The target is a MarR family transcriptional regulator from Verrucomicrobiota, the 2-MHQ and catechol-resistance regulon repressor.

Target sequence: MATERTPDGARLYLLLWRAFKSFEAIDRASIQALGFRNLSDFAVLEIVYHKGPQPVNTIGRKVYLTSGSITTAVHRLERQGLVRRTPCPDDRRVVYVDLTDEGRRVIREAFASHNARLDGAFHALDPGERQQLAALLRKAGHAAAAWSEAEPRVEE

Starting minibinder sequence: SNLSPEELAEAKQALKDTEDSALLIYFALEAAPGELSESTKKYIKSKLEAMYKVSQAIEAIINKAEQ

Folding the sequences together gives this model.
């Protein structure tokens, strides 16, 4: 009787953490199964596909990769024939990263496959359950964010 | 000031782990643009910026050790 009562916050937090870790593993594995051993490689292709050619360090800032990490990712992709460096028309010292034809084909197919796999990860929830989950996560997450902002900062 | 080989490997793994975590959050944010309020998006992006600063700090440590 007393063993099945309303879960407290610690139990809810553990459930959220466990669920997130499970879906994170699926997300990572999906990208790796598409041939991207490095998530950064997928990120570079994805952002250039959707936003067009951009300078290397601009890409890094947009996807939160350090200068060294973005340079290494672009070099790997260039070796694979998936991107090329193209001079900026207005400033030839600025070099843009752009997709090759093969790079465009690869990321288009990968993006569709990845989205399908991530959607399939929620197969145990019917459409109504997915709607309920989304509503509850938004409600709890918004309240938690407001709670966090109202508390005094603990610094130094 | 110099890291042991083991400490350098750990720093490189920490950089990769931090950047991978930020990328997964970034992908999730880009996949659901219509489901989040602007205040929620701003909050998430502020956390991504904090993670980015951590990544940059780890990289600086790595670069100094490899000089």
């Amino acid at each position: 009787m007393a063993t099945e009562r309303t879960p407290d916050g610690a139990r809810l937090y553990l459930l959220l953490w466990r669920a997130f870790k499970s879906f994170e593993a699926i997300d990572r594995a999906s990208i790796q199964a598409l041939g991207f051993r490095n998530l950064s490689d997928f990120a570079v292709l994805e952002i250039v596909y959707h936003k067009g050619p951009q300078p290397v360090n601009t890409i890094g800032r947009k996807v939160y990769l350090t200068s060294g990490s973005i340079t290494t990712a672009v070099h790997r992709l260039e070796r694979q024939g998936l991107v090329r460096r193209t001079p900026c028309p207005d400033d030839r010292r600025v070099v843009y990263v752009d997709l090759t034809d093969e790079g465009r084909r690869v990321i288009r197919e990968a993006f569709a496959s990845h989205n399908a796999r991530l959607d399939g990860a929620f197969h145990a929830l019917d459409p109504g359950e997915r709607q309920q989950l989304a509503a509850l996560l938004r409600k709890a997450g918004h309240a938690a964010a407001a709670w966090s902002e109202a508390e005094p900062r603990v610094e130094e | 000031s110099n890291l042991s080989p083991e400490e350098l490997a750990e720093a490189k793994q920490a950089l990769k782990d931090t950047e991978d975590s930020a990328l997964l959050i970034y992908f999730a944010l880009e996949a659901a643009p219509g489901e989040l309020s602007e205040s929620t998006k701003k909050y998430i992006k502020s956390k991504l910026e904090a993670m980015y600063k951590v990544s940059q700090a780890i990289e600086a440590i790595i670069n100094k050790a490899e000089q």

All structures and binding changes described here are computational predictions, not experimental observations.

The first design makes the replacement E19→D in binder helix 1. E19 rests against target L65 and hydrogen-bonds to target S69 and to both the side chain and backbone of T66. The replacement is predicted to be strongly damaging. Aspartate keeps L65 and S69 but loses the bonds to T66. Since the charge is unchanged, the likely cause is its shorter reach.

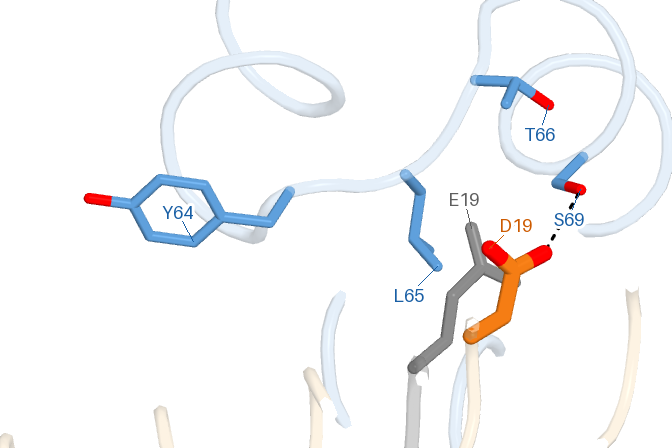
E19→D near target L65, T66 and S69, with the old side chain gray, the new one orange and target residues blue. In every panel, a dashed line is a polar contact in that particular model; some don't hold up in repeat predictions, and the text doesn't count them.

Next, L29→E + E49→D + S55→A + A60→K is applied to the starting binder. In helix 2, E49 lies against target Y64 and S55 grazes target T66; L29 and A60 have no lasting target contact. The set is predicted to be tolerated, with no gain. D49 only brushes Y64 and the other contacts are unchanged, suggesting that these positions contribute little.

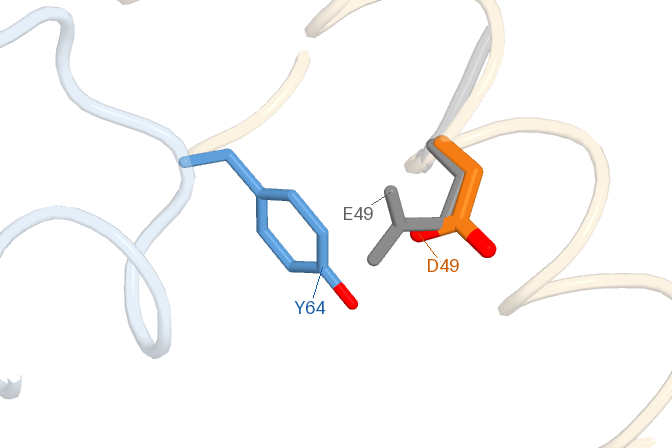
E49→D beside target Y64, with the old binder superimposed on the new pose.

P33→E + S39→E + S55→A also builds on the starting binder. Loop residue P33 and helix 2 residue S39 make no persistent target contact, while S55 grazes target T66. This design is predicted to be advantageous and becomes the best design so far. Its only new contact is a faint one between E39 and target H142, which does little to explain the gain.

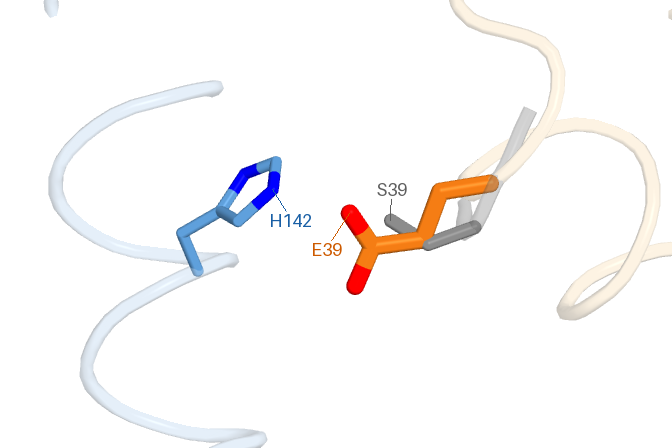
S39→E and target H142.

In E19→D + E30→D + A55→E, E19 is the residue bonded to target T66 and S69, E30 sits near the like charge of target E46, and A55 skims T66. The prediction is strongly damaging. D19 again loses its bonds to T66, D30 remains near E46, and E55 only brushes the target's Y64–T66 loop. Shortening residue 19 could by itself account for the loss, as in the first design.

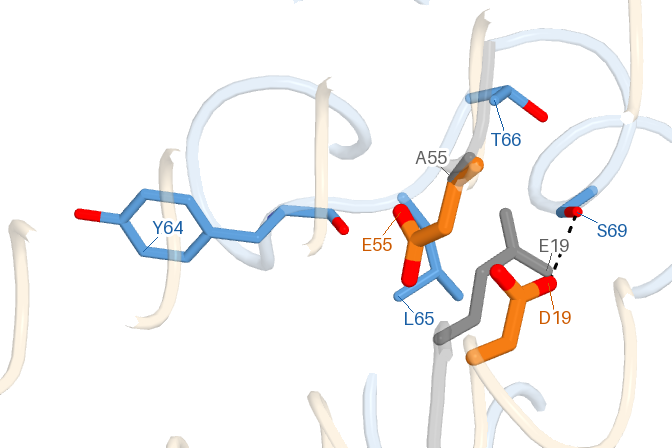
E19→D + A55→E with target Y64, L65, T66 and S69.

A31→I changes a helix 1 alanine that has no steady contact with the target. It is predicted to be advantageous and is carried forward. Isoleucine reaches target F111 and N115, so the larger, branched side chain probably buries nonpolar surface that alanine leaves uncovered.

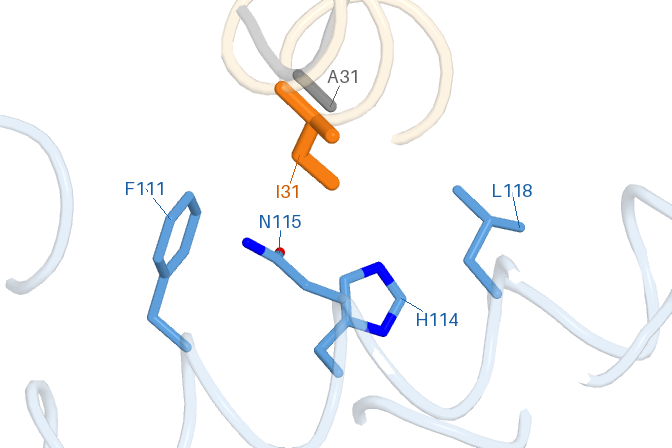
A31→I with target F111, H114, N115 and L118.

The following design is F27→V + Q56→Y + E59→N. F27 nestles against target I31, F42 and A43. Q56 grazes target T66, while E59 hydrogen-bonds to T66 and the backbone of target G68. Together, the replacements are predicted to be damaging. V27 retains only F42, and N59 touches T66 without either hydrogen bond. Y56 gains contact with T66 and a bond to the target S67 backbone, apparently too little to offset the losses.

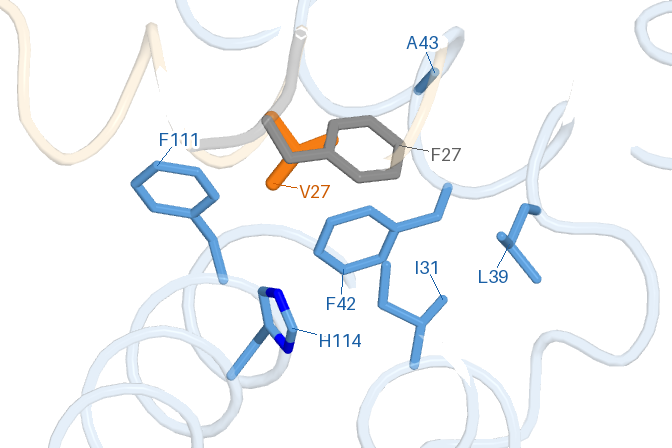
F27→V with target I31, L39, F42 and A43.

L23→I + F27→V + E30→Q + K45→E is made on the design carrying I31. L23 contacts target L39, S40, A43, V63 and L65, and F27 contacts target I31, F42 and A43. E30 lies near target E46, and K45 skims target Y64. The combination is predicted to be advantageous, making it the best design so far. I23 keeps L39, S40 and A43, V27 keeps F42, and E45 still skims Y64. Q30 now lies against target E46 and F111, and binder Y26 also settles against E46. More compact side chains at 23 and 27 may let the helix seat differently, although no single replacement can be credited.

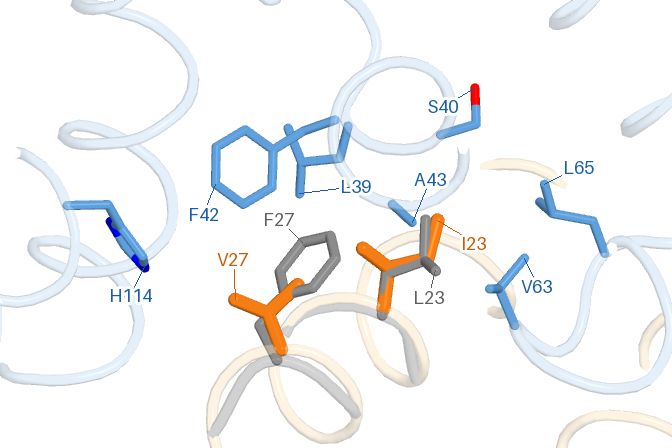
L23→I + F27→V with target L39, S40, F42, A43, V63 and L65.

Q30→E restores the charge on a residue touching target E46 and F111. The reversal is predicted to be tolerated, without improvement, and Q30 stays. Glutamate still touches E46, despite their like charges, but loses F111. Removing this charge is therefore unlikely to be the main source of the preceding gain.

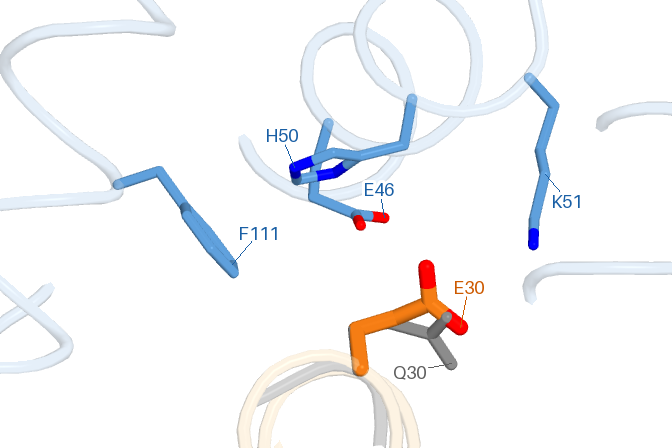
Q30→E with target E46, H50, K51 and F111.

L48→D replaces a helix 2 leucine lying against target Y64. A damaging effect is predicted. Aspartate still contacts Y64, as binder A22 now does too, but a carboxylate is probably a poorer partner than leucine for the aromatic ring and is costly to shield from water.

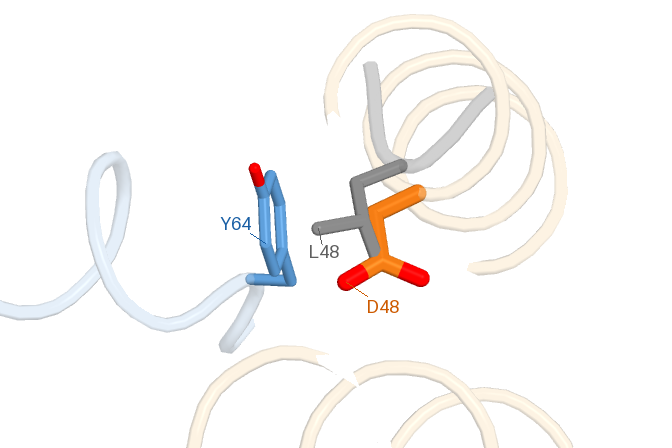
L48→D beside target Y64.

E19→Q returns to the glutamate that touches target L65 and bonds to T66 and S69. This replacement is predicted to be tolerated, and E19 is retained. Glutamine preserves all these interactions. Set beside the aspartate result, this suggests that length and hydrogen bonding matter more here than charge.

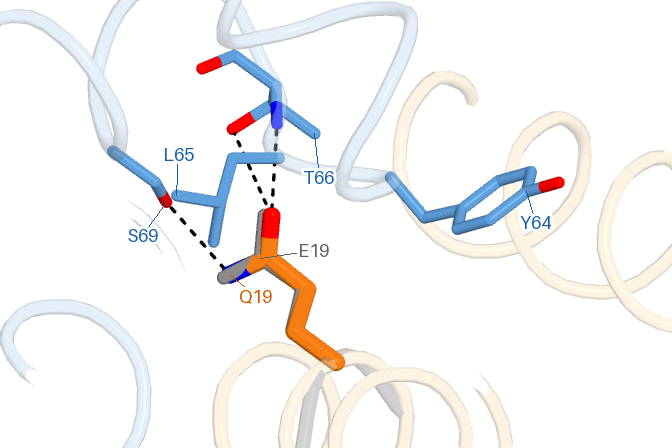
E19→Q with target Y64, L65, T66 and S69.

Y26→K + E49→D + Y52→L + E59→M spans both helices. Y26 hydrogen-bonds to target E46 and lies against V63 and Y64, while E49 brushes Y64. Y52 covers target R61, Y64 and L65, and E59 bonds to target T66 and G68. The design is predicted to be severely damaging. K26 keeps only Y64, L52 loses R61, and M59 cannot form the glutamate's hydrogen bonds; D49 still brushes Y64. Losing aromatic packing and polar anchors together is a plausible cause, but their shares cannot be separated.

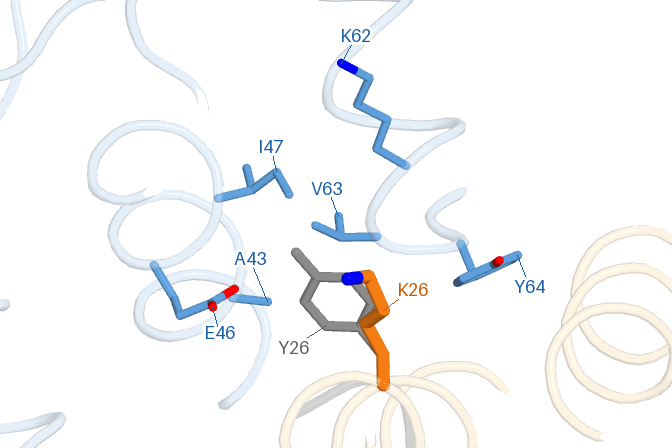
Y26→K with target E46, V63 and Y64.

In L24→E + E39→I + E49→N, binder L24 rests on target D27, R28 and L39, while E39 and E49 lightly touch target H142 and Y64, respectively. The set is predicted to be damaging. The binder's new E24 forms a salt bridge with target R28, but binder D20 loses its own bridge to that arginine. The new carboxylate also sits near target E24 and D27, so it likely adds repulsion while merely exchanging salt bridges. I39 loses H142, and N49 remains marginal.

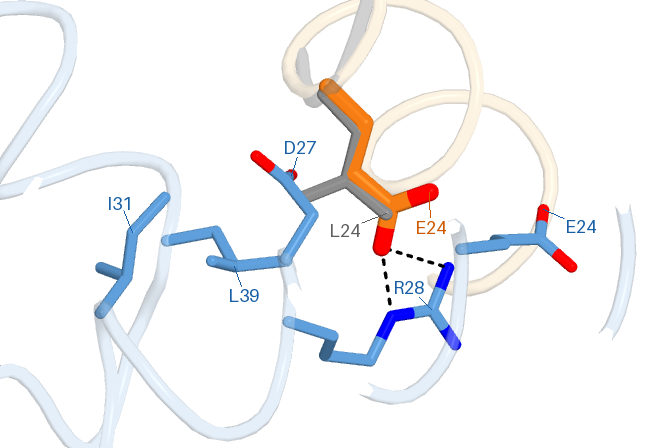
Binder L24→E with target E24, D27, R28 and L39.

L48→Y again changes the leucine beside target Y64. The predicted effect is strongly damaging. Tyrosine maintains that contact and binder A22 also meets Y64, so the contacts alone do not explain the drop. The ring may be too bulky for the space, which would mean that both size and polarity are constrained here.

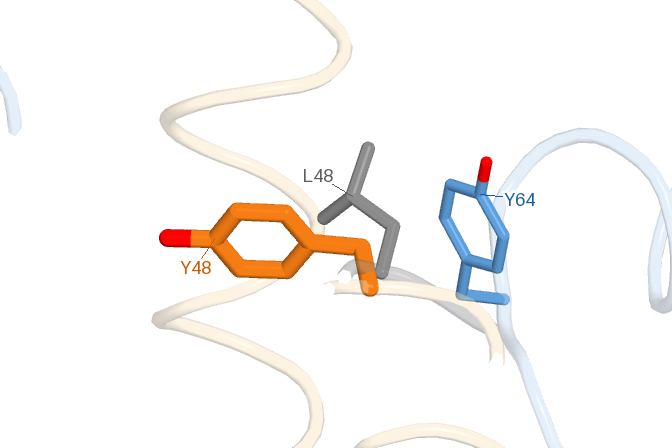
L48→Y beside target Y64.

Y52→H alters the ring covering target R61, Y64 and L65. It is predicted to be tolerated but brings no benefit, so tyrosine stays. Histidine keeps Y64 and L65 while losing R61, suggesting that the R61 contact is dispensable.

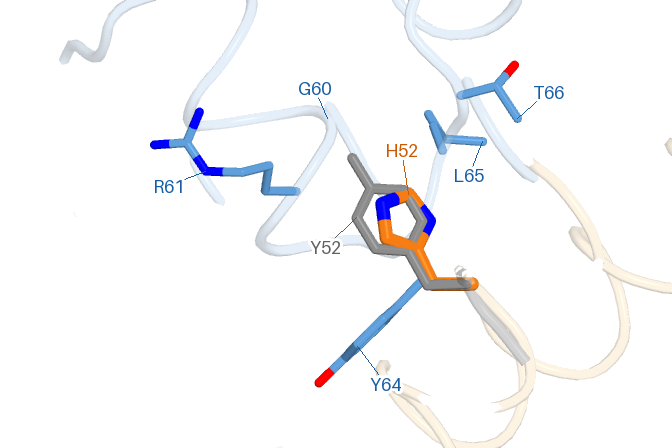
Y52→H with target R61, Y64 and L65.

S21→Q + I23→L + V27→F + Y52→H includes two reversions to starting residues. S21 grazes target E24, I23 contacts target L39, S40 and A43, V27 meets target F42, and Y52 covers target R61, Y64 and L65. This combination is predicted to be damaging. L23 and F27 regain their broader contacts, H52 bonds to the target Y64 backbone, and Q21 stays peripheral. However, binder Y26 and Q30 both lose target E46. Because Y52→H is tolerated alone, the reversions are the likelier cause, perhaps by holding the helix away from E46.

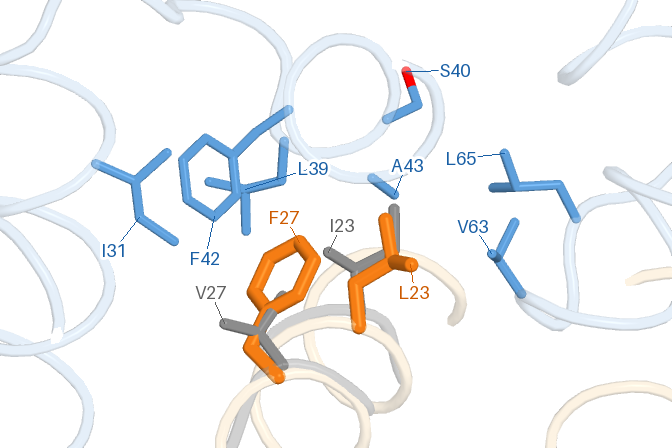
I23→L + V27→F with target I31, L39, F42, A43, V63 and L65.

L15→M replaces a helix 1 residue that only skims target T66 and S69. It is predicted to be tolerated, leaving the best design so far unchanged. Methionine makes the same faint contacts, as expected for a conservative exchange at the interface edge.

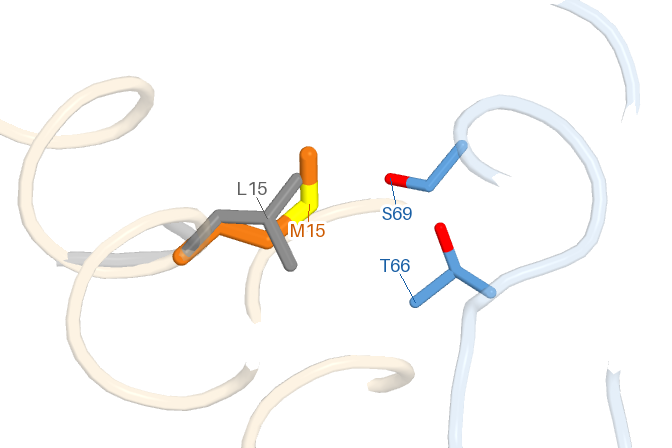
L15→M near target T66 and S69.

In I31→N + S37→D + L48→M + E59→Q, I31 lies against target F111 and N115, and loop residue S37 has no steady target contact. L48 meets target Y64, and E59 bonds to target T66 and G68. The replacements are jointly predicted to be damaging. D37 gains a hydrogen bond to target H142, and M48 keeps Y64, though binder Y26 loses it. N31 retains its neighbors with a more polar side chain, and Q59 bonds to T66 but not G68. Poorer nonpolar packing and the missing backbone bond may both contribute.

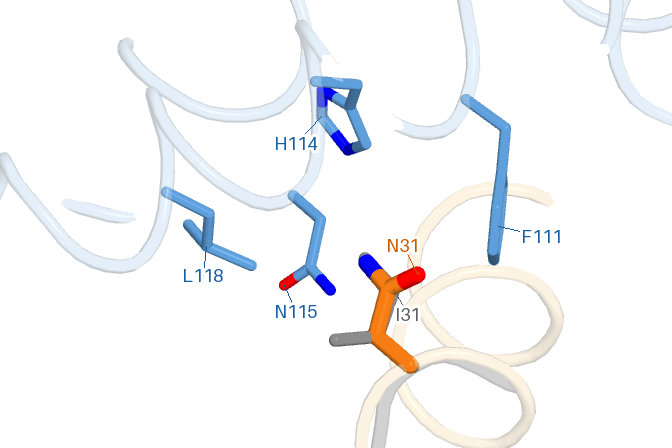
I31→N with target F111, H114, N115 and L118.

The best design overall carries L23→I + F27→V + E30→Q + A31→I + P33→E + S39→E + K45→E + S55→A. It is predicted to bind far better than the starting binder, with a confidently modelled interface.

Final sequence: SNLSPEELAEAKQALKDTEDSAILIYVALQIAEGELSEETKKYIESKLEAMYKVAQAIEAIINKAEQ

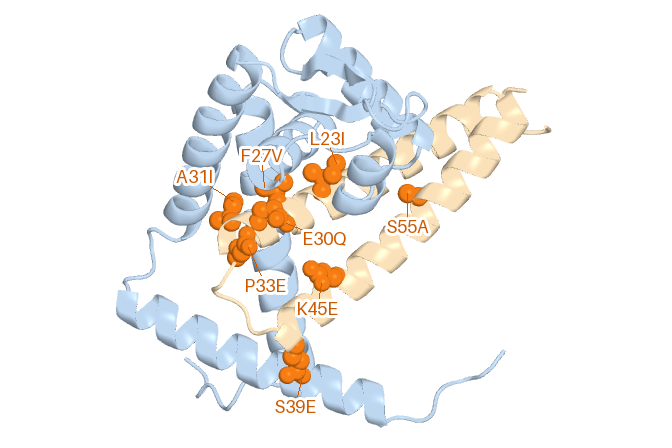
The final complex, with the target pale blue, the binder pale orange and side chains that differ from the start as orange spheres.

For this target, the predictions favor a binder that combines a nonpolar helix face with polar anchors on the target's Y64–S69 stretch. Binder position 19 needs the reach of glutamate or glutamine to bond to target T66 and S69. Position 31 favors isoleucine over alanine against target F111 and N115, and position 48 favors leucine against target Y64. Position 52 accepts tyrosine or histidine over target Y64 and L65, and position 30 accepts glutamine or glutamate.

Evidence from combined replacements is less direct. It favors the compact I23 and V27 against target L39, S40, F42 and A43, with Y26 bonded to target E46. It also supports keeping L24 beside the salt bridge from D20 to target R28, and E59 bonded to target T66 and G68. The predictions argue against aspartate at 19, aspartate or tyrosine at 48 and, more tentatively, an acidic residue at 24 facing the target's E24 and D27.